# Design review: a minibinder for the methyltransferase RlmB

The starting design was an 88-residue helical minibinder against the 23S rRNA (guanosine(2251)-2'-O)-methyltransferase RlmB from Thermotogae. All structures and binding changes described here were computed, and none was measured.

Target sequence: MYLHGRNVLKEILNINNRVKVKRVIFTNQKNADGQINLLKEACYQKGFKVESASTNRLAQLSDEKKHQGVVIEIDKFPYTELQNLRRKLSRKNKSIIVLLDRINDPHNLGAIIRTSVAAGVDGVVIPERGSCSITSSVIKVSTGLAFRIPITVVPNISKTIDLLKEDGFWFYAATMEGKPYCNEKYSEKSGIILGSEARGIRDLVSKKCDFKVSIPMEKNVDSLNVAASAAIIIFHMRRKLLKLGDKNGD

Starting binder: MVTDEDAENYVRLVRERLTSLLERAKSGMTPRIRRALGGARRLVEAFIEELEDDLEEEDDEDGEHSRRLRRAIAELREYLEIIKRLLR

Here is the predicted structure of the unmutated complex.
């Protein structure tokens, strides 16, 4: 798969062997700021295969004109298997995970991933069907931060909730009819389920959740963008999680 | 303010989770089960604290809401004692 952008390359350079880089292709057009040369040097130090091509060739390979003079060819996106995610989570006393039900817009998915990384979320779970996969567009929107967080694809979100409950997780469905998110009690191991703006969370998935939480809104406002909703609730959960570990110094 | 439904939900959620953990523990107390019990303990303590705060603020101590809060607290305290004994 072909990725693009300078921030995406910077993130790939900072990860240890989680992704197989086939080559990095730089524009042969001159760049006055020299950032391209610094990135080339970093690629050489990392042992990546470095090539040059015209700006038009880069746009053809990446299917994107706004590639910033950088295209990266990788084998595939390094998804984390559910078993490996569960092992990583078992090493922590405090964890937040995000489960997405029917998020189809690459912009929303990338923004939710970026927010999740910024808030210190420990993993993102997406369904195999009915949702956007981790495409080059999603990675670009995430500013390459998709490489910093375990992302797990599962065939069935509902069954995955059951498995993670066995690991000590408690689940919160983001809904319109739930208790205000700021008024709920949050477990040290918590999962938040977010659904599409139009259809919400599937009934079977919602029934597996322990709590329903909402964002209070002004009258006559029906919904909020799902990535904005994610940011509000995830950062609140993160704040609460930090306080759980500090009973006397809050 | 905690509603009667919220209090009943707390009891139901804890009962269901504890029942599942007890069934798994029949095959042996693993570190994973122990951690899940520890997390459940702290969450149950938070539920009890919230219900007790609401009960203290309730003007009608003989009302139906106050009686439901007391029943919920008592039931959650029973579950908490079971969890504590398993963690010893």
């Amino acid at each position: 798969m072909y990725l693009h952008g300078r921030n995406v390359l910077k993130e790939i350079l900072n990860i240890n062997n989680r992704v197989k880089v086939k080559r990095v292709i730089f524009t042969n057009q001159k760049n006055a700021d020299g950032q391209i040369n610094l990135l080339k040097e970093a690629c050489y130090q990392k042992g990546f295969k470095v090539e040059s091509a015209s700006t038009n060739r880069l746009a053809q390979l990446s299917d994107e004109k706004k590639h910033q003079g950088v295209v990266i060819e990788i084998d595939k996106f390094p998804y984390t298997e559910l078993q490996n995610l569960r092992r990583k989570l078992s090493r922590k006393n405090k964890s937040i995970i995000v489960l997405l039900d029917r998020i189809n817009d690459p912009h929303n998915l990338g923004a939710i991933i970026r927010t999740s990384v910024a808030a210190g979320v420990d993993g993102v779970v997406i369904p195999e069907r009915g949702s956007c996969s981790i495409t080059s567009s999603v990675i670009k929107v995430s500013t390459g931060l998709a490489f910093r967080i375990p992302i797990t694809v599962v065939p069935n979100i509902s069954k995955t909730i059951d498995l993670l409950k066995e690991d000590g997780f408690w689940f919160y469905a983001a809904t319109m009819e739930g208790k205000p998110y700021c008024n709920e009690k949050y477990s040290e191991k918590s999962g938040i389920i977010l659904g599409s703006e139009a259809r919400g969370i599937r009934d079977l998935v919602s029934k597996k959740c322990d709590f329903k939480v909402s964002i209070p809104m002004e009258k006559n406002v029906d919904s909020l963008n799902v990535a904005a909703s994610a940011a509000i609730i995830i950062f609140h959960m993160r704040r609460k999680l930090l306080k759980l570990g500090d009973k006397n110094g809050d | 303010m905690v509603t009667d439904e919220d209090a009943e939900n707390y009891v139901r959620l804890v009962r269901e989770r504890l029942t599942s953990l007890l069934e798994r523990a029949k095959s042996g107390m693993t570190p994973r089960i122990r951690r899940a019990l520890g997390g459940a303990r702290r969450l149950v303590e938070a539920f009890i604290e919230e219900l007790e705060d609401d009960l203290e603020e309730e003007d009608d101590e003989d009302g139906e809401h106050s009686r439901r809060l007391r029943r919920a607290i008592a039931e959650l305290r029973e579950y908490l004692e079971i969890i504590k004994r398993l963690l010893r």

The binder met the target with its first two helices. From helix 1, Tyr10 hydrogen-bonded to the target's Lys179, Leu13 rested against its Asp210 and Phe211, and Arg17 and Arg24 reached its Asp210 and Glu166, respectively. From helix 2, Leu43 and Phe47 together covered the target's Trp170, Lys185, Ser187 and Phe211, while Arg32, Arg42 and Glu50 formed salt bridges with its Asp167, Glu188 and Lys179.

Each swap below changed a binder residue. Each design was built on, and compared with, the working design, meaning the best one so far.

## Helix 1 and its neighbours on helix 2

As far as predicted binding went, Arg17Glu + Arg24Tyr + Arg35Ile was strongly detrimental. Arg17 had lain against the target's Lys165 and Trp170, hydrogen-bonded to the Phe169 backbone and paired with Asp210. Glutamate would put like charges together at that last contact, but the variant could not be placed reliably, and any of the swaps may have contributed.

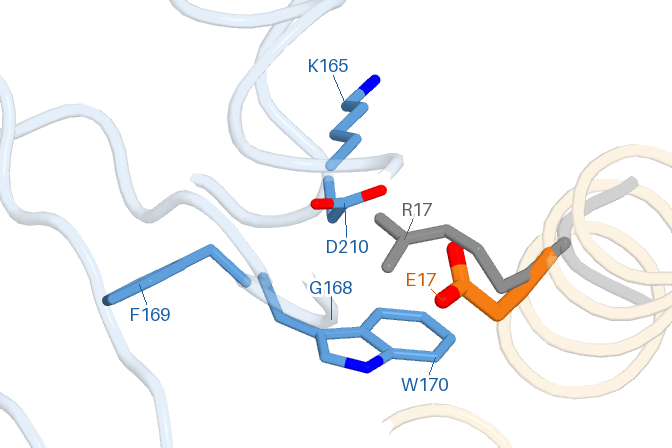
Arg17Glu laid onto the earlier pose near the target's Lys165, Phe169, Trp170 and Asp210, with the old side chain gray, the new one orange and target residues blue. These views use one predicted model apiece and draw its polar contacts as dashes; the text follows the consensus of the predictions, so the two can differ.

With Leu13Ile + Arg24Phe + Arg35Tyr, the binder was expected to bind far less tightly. It adopted a different pose: Ile13 lay by the target's Arg91, Lys92 and Asn93, Phe24 by Trp170, Lys185 and Ser187, and Tyr35 by Lys165 and Glu166. The new aromatics may have favored a competing arrangement, although no swap was tested alone.

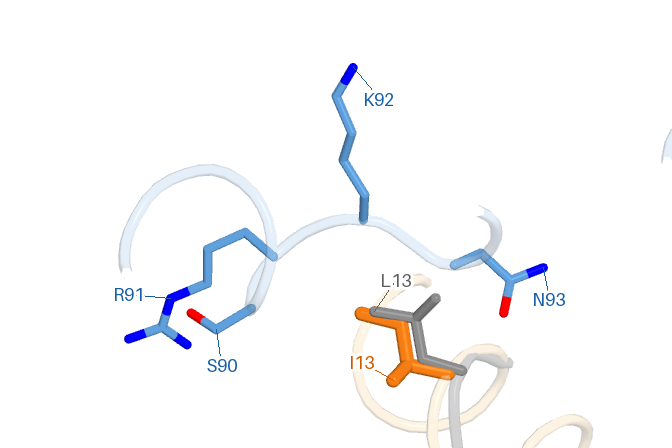
Leu13Ile, with the old binder laid onto the new pose, near the target's Ser90, Arg91, Lys92 and Asn93.

The computed binding call for Asp6Gln was no change. Aspartate had only grazed the target's Lys179. The longer, neutral glutamine lay against it, apparently adding little.

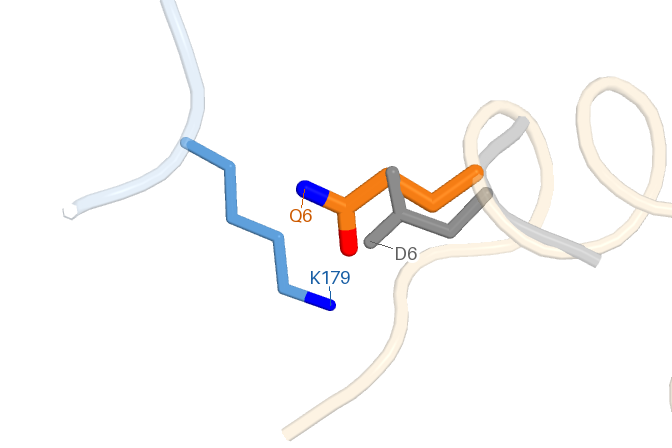
Asp6Gln beside the target's Lys179.

Once edited by Arg17Tyr + Arg24Asn + Ala40Val, the binder was predicted to bind much more weakly. No trustworthy pose emerged. Tyrosine could not replace Arg17's salt bridge, asparagine may have been too short to reach the target's Glu166 as Arg24 had, and valine added bulk near its Trp170. These possibilities could not be separated.

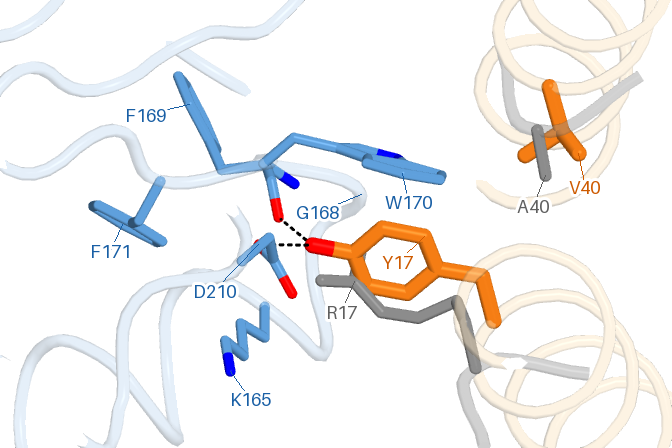
Arg17Tyr and Ala40Val near the target's Lys165, Phe169, Trp170 and Asp210.

For modelled binding, Arg17Met + Leu43Ile + Glu50Arg was highly detrimental. The placement was again uncertain. The swaps removed the charges that had paired with the target's Asp210 and Lys179, and introduced a likely repulsion with that lysine. The starting binder remained the working design.

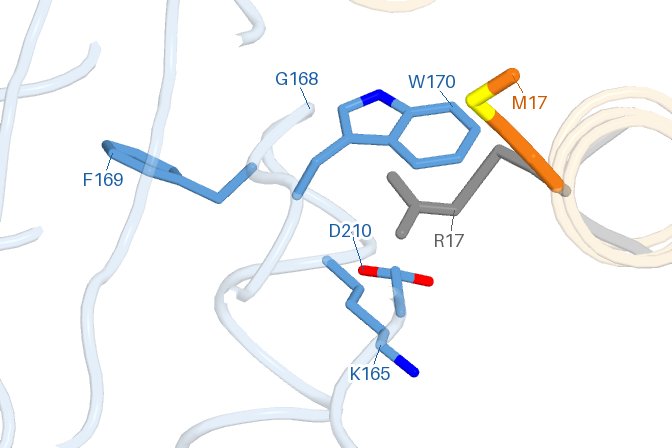
Arg17Met laid onto the earlier pose near the target's Lys165, Phe169, Trp170 and Asp210.

## Helix 2 and the adjoining surface

With Gly39Ile, the binder was expected to bind more tightly. Glycine had hardly reached the target's Glu188, whereas isoleucine sat against its Gly168 and Lys189. The binder's Arg32 also gained contact with the target's Glu166. The added hydrocarbon probably filled a gap, and replacing glycine may have steadied the helix. This became the working design.

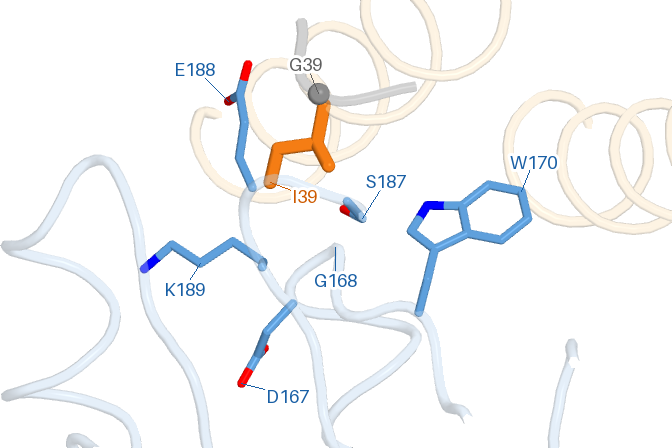
Gly39Ile among the target's Gly168, Trp170, Glu188 and Lys189.

The predicted binding call for Leu13Ala + Arg32Lys + Ala46Met was a gain. Ala13 kept contact with the target's Phe211 but gave up Asp210, and Lys32 preserved the salt bridge to its Asp167. Ala46 had only skimmed the target's Lys185, while methionine reached its Leu244. The binder's Arg35 also gained a hydrogen bond to the target's Ser90 backbone. The new hydrophobic contact was a plausible contributor, but no swap was isolated. All three were carried into the working design.

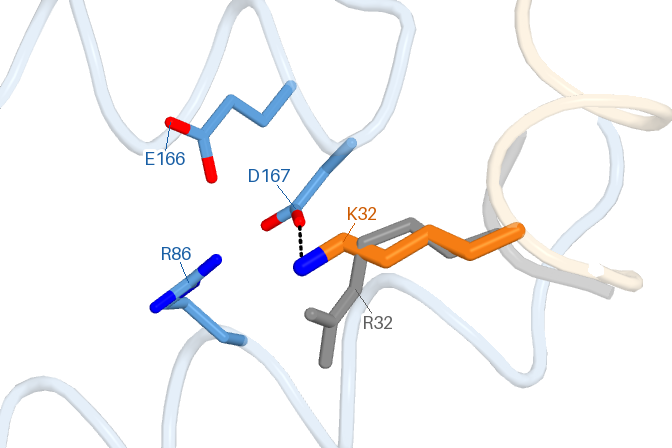
Arg32Lys beside the target's Arg86, Glu166 and Asp167.

After Glu5Ala + Arg35Asn + Ile39Val, the binder was predicted to bind about as strongly. Position 5 had no lasting target contact in either form. Asn35 lost arginine's hydrogen bonds to the target's Ser90 and Lys92 backbones, but also removed a positive charge near its Lys189, which may have compensated. The smaller Val39 retained contact only with that lysine.

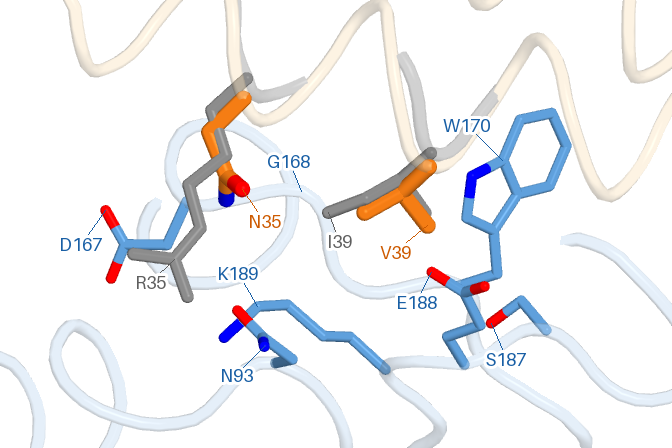
Ile39Val and Arg35Asn near the target's Asp167, Gly168, Glu188 and Lys189.

In terms of computed binding, Arg35Asn + Ile39Val + Met46Leu was neutral. This time Asn35 hydrogen-bonded to the target's Asp167 backbone, and Val39 again met its Lys189. Leu46 kept the target's Leu244 and added Lys185, while the binder's Leu43 picked up the target's Tyr186. These contacts may have offset those lost. Neither valine design was carried forward.

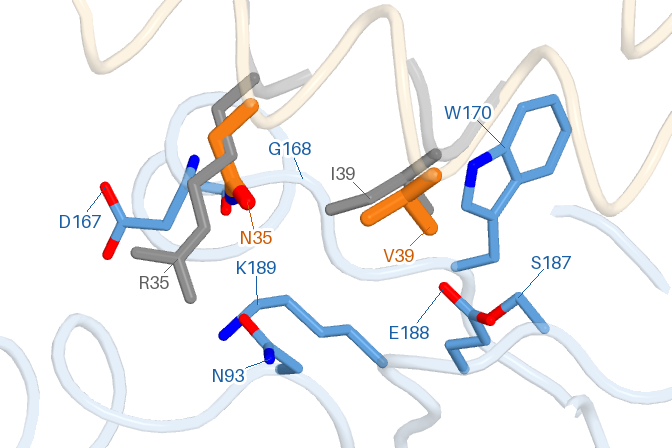
Ile39Val and Arg35Asn near the target's Asn93, Asp167, Gly168 and Lys189.

With Glu50Tyr, the binder was expected to bind just as tightly. The salt bridge to the target's Lys179 became a hydrogen bond. The ring lay along that lysine and Lys185, and a further hydrogen bond reached the target's Asn183 backbone. Broader contact seemingly made up for the missing charge.

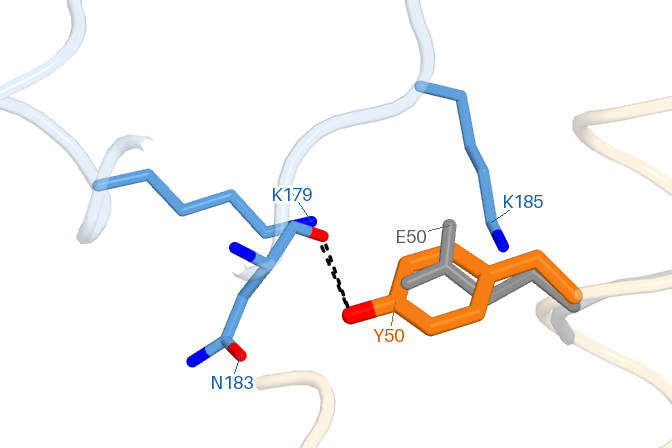
Glu50Tyr beside the target's Lys179, Asn183 and Lys185.

The modelled binding call for Arg42Thr was no change. Threonine still touched the target's Glu188 but could not form arginine's salt bridge, and the binder's Ile39 lost contact with that glutamate. The charge pair appeared dispensable, as solvent-exposed ones often are.

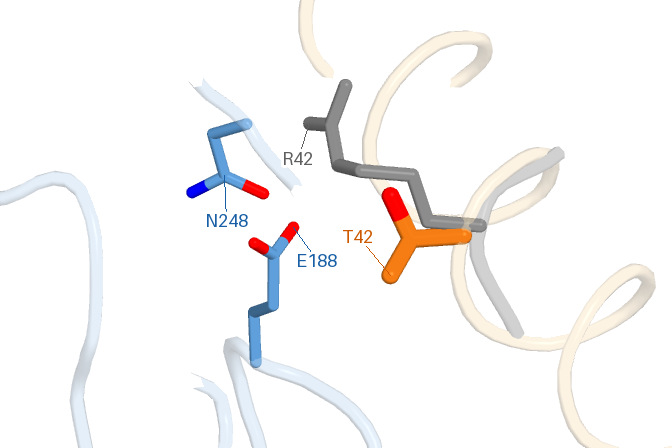
Arg42Thr near the target's Glu188 and Asn248.

Edited by Leu43Ile, the binder was predicted to bind about as strongly. Isoleucine kept the target's Trp170 and Ser187 while losing Lys185, so either branched shape seemed to suit this patch. This suggested that the earlier large loss involving Leu43Ile owed more to the accompanying swaps at positions 17 and 50.

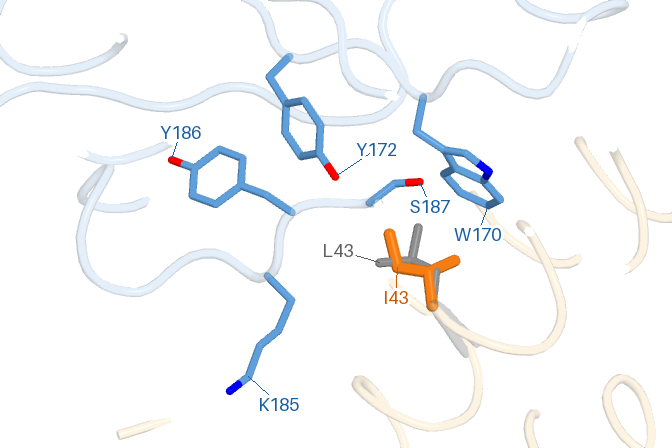
Leu43Ile among the target's Trp170, Tyr172, Lys185 and Ser187.

As far as predicted binding went, Met46Gln was neutral. The polar glutamine left the target's Leu244 and settled against its Lys185. The hydrophobic contact was thus not required, which argued against crediting it alone for the earlier three-swap gain. The working design kept methionine.

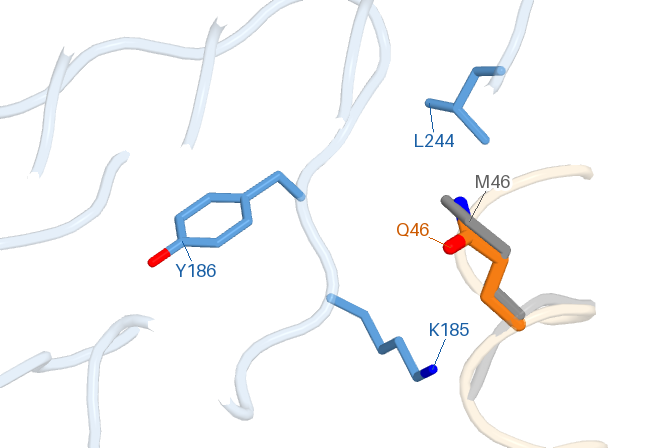
Met46Gln near the target's Lys185, Tyr186 and Leu244.

## Positions across the three helices

With Arg12Ala, the binder was expected to bind just as tightly. This helix 1 arginine had only brushed the target's Asp210, and alanine made no lasting contact, so little was at stake. The binder's Arg35 also lost its hydrogen bond to the target's Ser90 backbone without evident cost.

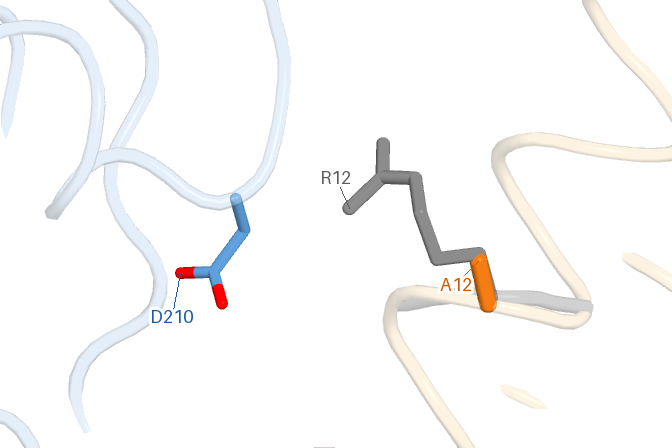
Arg12Ala near the target's Asp210.

The computed binding call for Ile82Gly was no change. Neither side chain at this helix 3 position engaged the target. Elsewhere, the binder's Arg17 gained a hydrogen bond to the target's Lys165 backbone, while Tyr10 and Arg24 lost their bonds to the target's Glu184 and Glu166. Glycine can destabilize a helix, and unchanged predicted binding did not establish an equally stable fold.

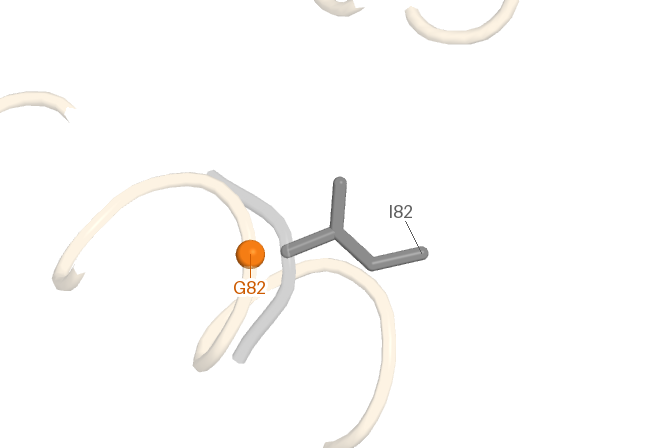
Ile82Gly, with no target residue close enough to be drawn.

After Arg24Lys, the binder was predicted to bind about as strongly. Arginine's hydrogen bond to the target's Glu166 backbone gave way to a salt bridge with the same residue. Either long, positive side chain apparently suited this acidic spot.

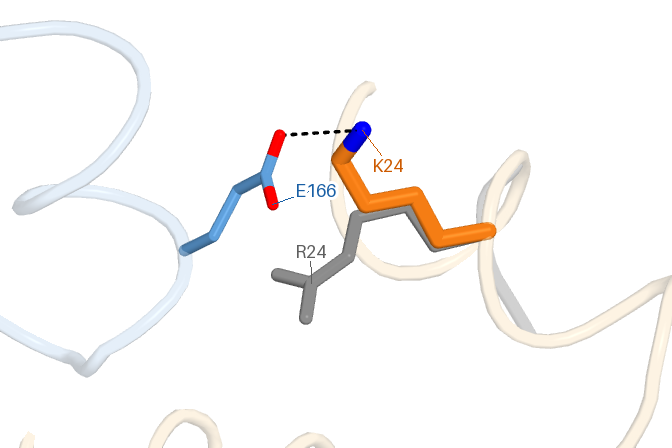
Arg24Lys beside the target's Glu166.

For modelled binding, Asp6Glu + Lys32Arg + Phe47Leu was neutral. Glu6 stayed against the target's Lys179, and Arg32 kept the salt bridge to its Asp167. Leu47 held the target's Lys185 but lost Phe211, which the binder's Leu43 then touched, perhaps covering for the missing ring. Ala40 also came against the target's Trp170, and Asn9 hydrogen-bonded to its Asp210 backbone.

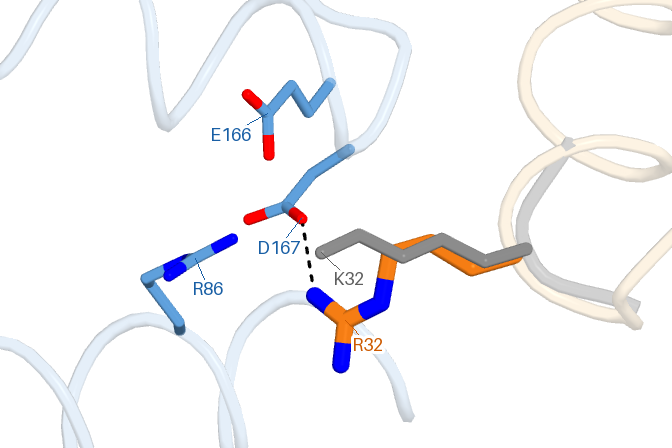
Lys32Arg near the target's Arg86, Glu166 and Asp167.

With Arg17Asn, the binder was expected to bind less tightly. Asparagine still touched the target's Trp170 and hydrogen-bonded to its Asp210, but the salt bridge, the Phe169 backbone bond and the Lys165 contact were gone. Arginine's reach and charge probably outweighed any repulsion from that lysine. This single swap fitted the larger losses in the combinations that had put glutamate, tyrosine or methionine here.

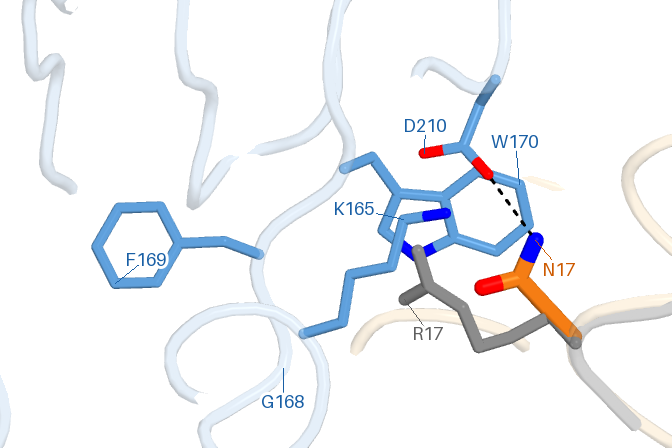
Arg17Asn among the target's Lys165, Phe169, Trp170 and Asp210.

## The final complex

The best design overall carried Leu13Ala + Arg32Lys + Gly39Ile + Ala46Met. It was predicted to bind far better than the start, with a confidently modelled interface.

Final binder: MVTDEDAENYVRAVRERLTSLLERAKSGMTPKIRRALGIARRLVEMFIEELEDDLEEEDDEDGEHSRRLRRAIAELREYLEIIKRLLR

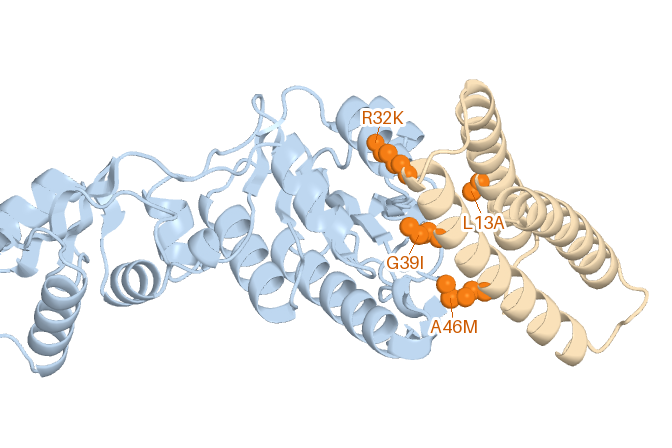
The whole final complex, with the target pale blue, the binder pale orange and side chains that differ from the start as orange spheres.

## What this target wants from a binder

The predictions most clearly favored two binder features: arginine at 17, spanning the target's Trp170, Phe169 backbone and Asp210, and a branched hydrophobic side chain at 39, against its Lys189. Isoleucine gave the gain at 39, and valine held up in combinations.

Around these, the models kept hydrophobic residues at 43 and 47 over the target's Trp170, Lys185 and Phe211, with isoleucine tolerated at 43 and, in combination, leucine at 47. Arginine or lysine served at 24 and 32, facing the target's Glu166 and Asp167, and glutamate or tyrosine served at 50, facing its Lys179. Ala13, Lys32 and Met46 were favored as a set, though position 46 accepted other side chains. Swaps at 6, 12 and 42 made little predicted difference.

The predictions argued against replacing Arg17 or leaving glycine at 39. Aromatics at 24 and 35 and a positive charge at 50 also warranted caution, although they appeared only in combinations, all with large predicted losses.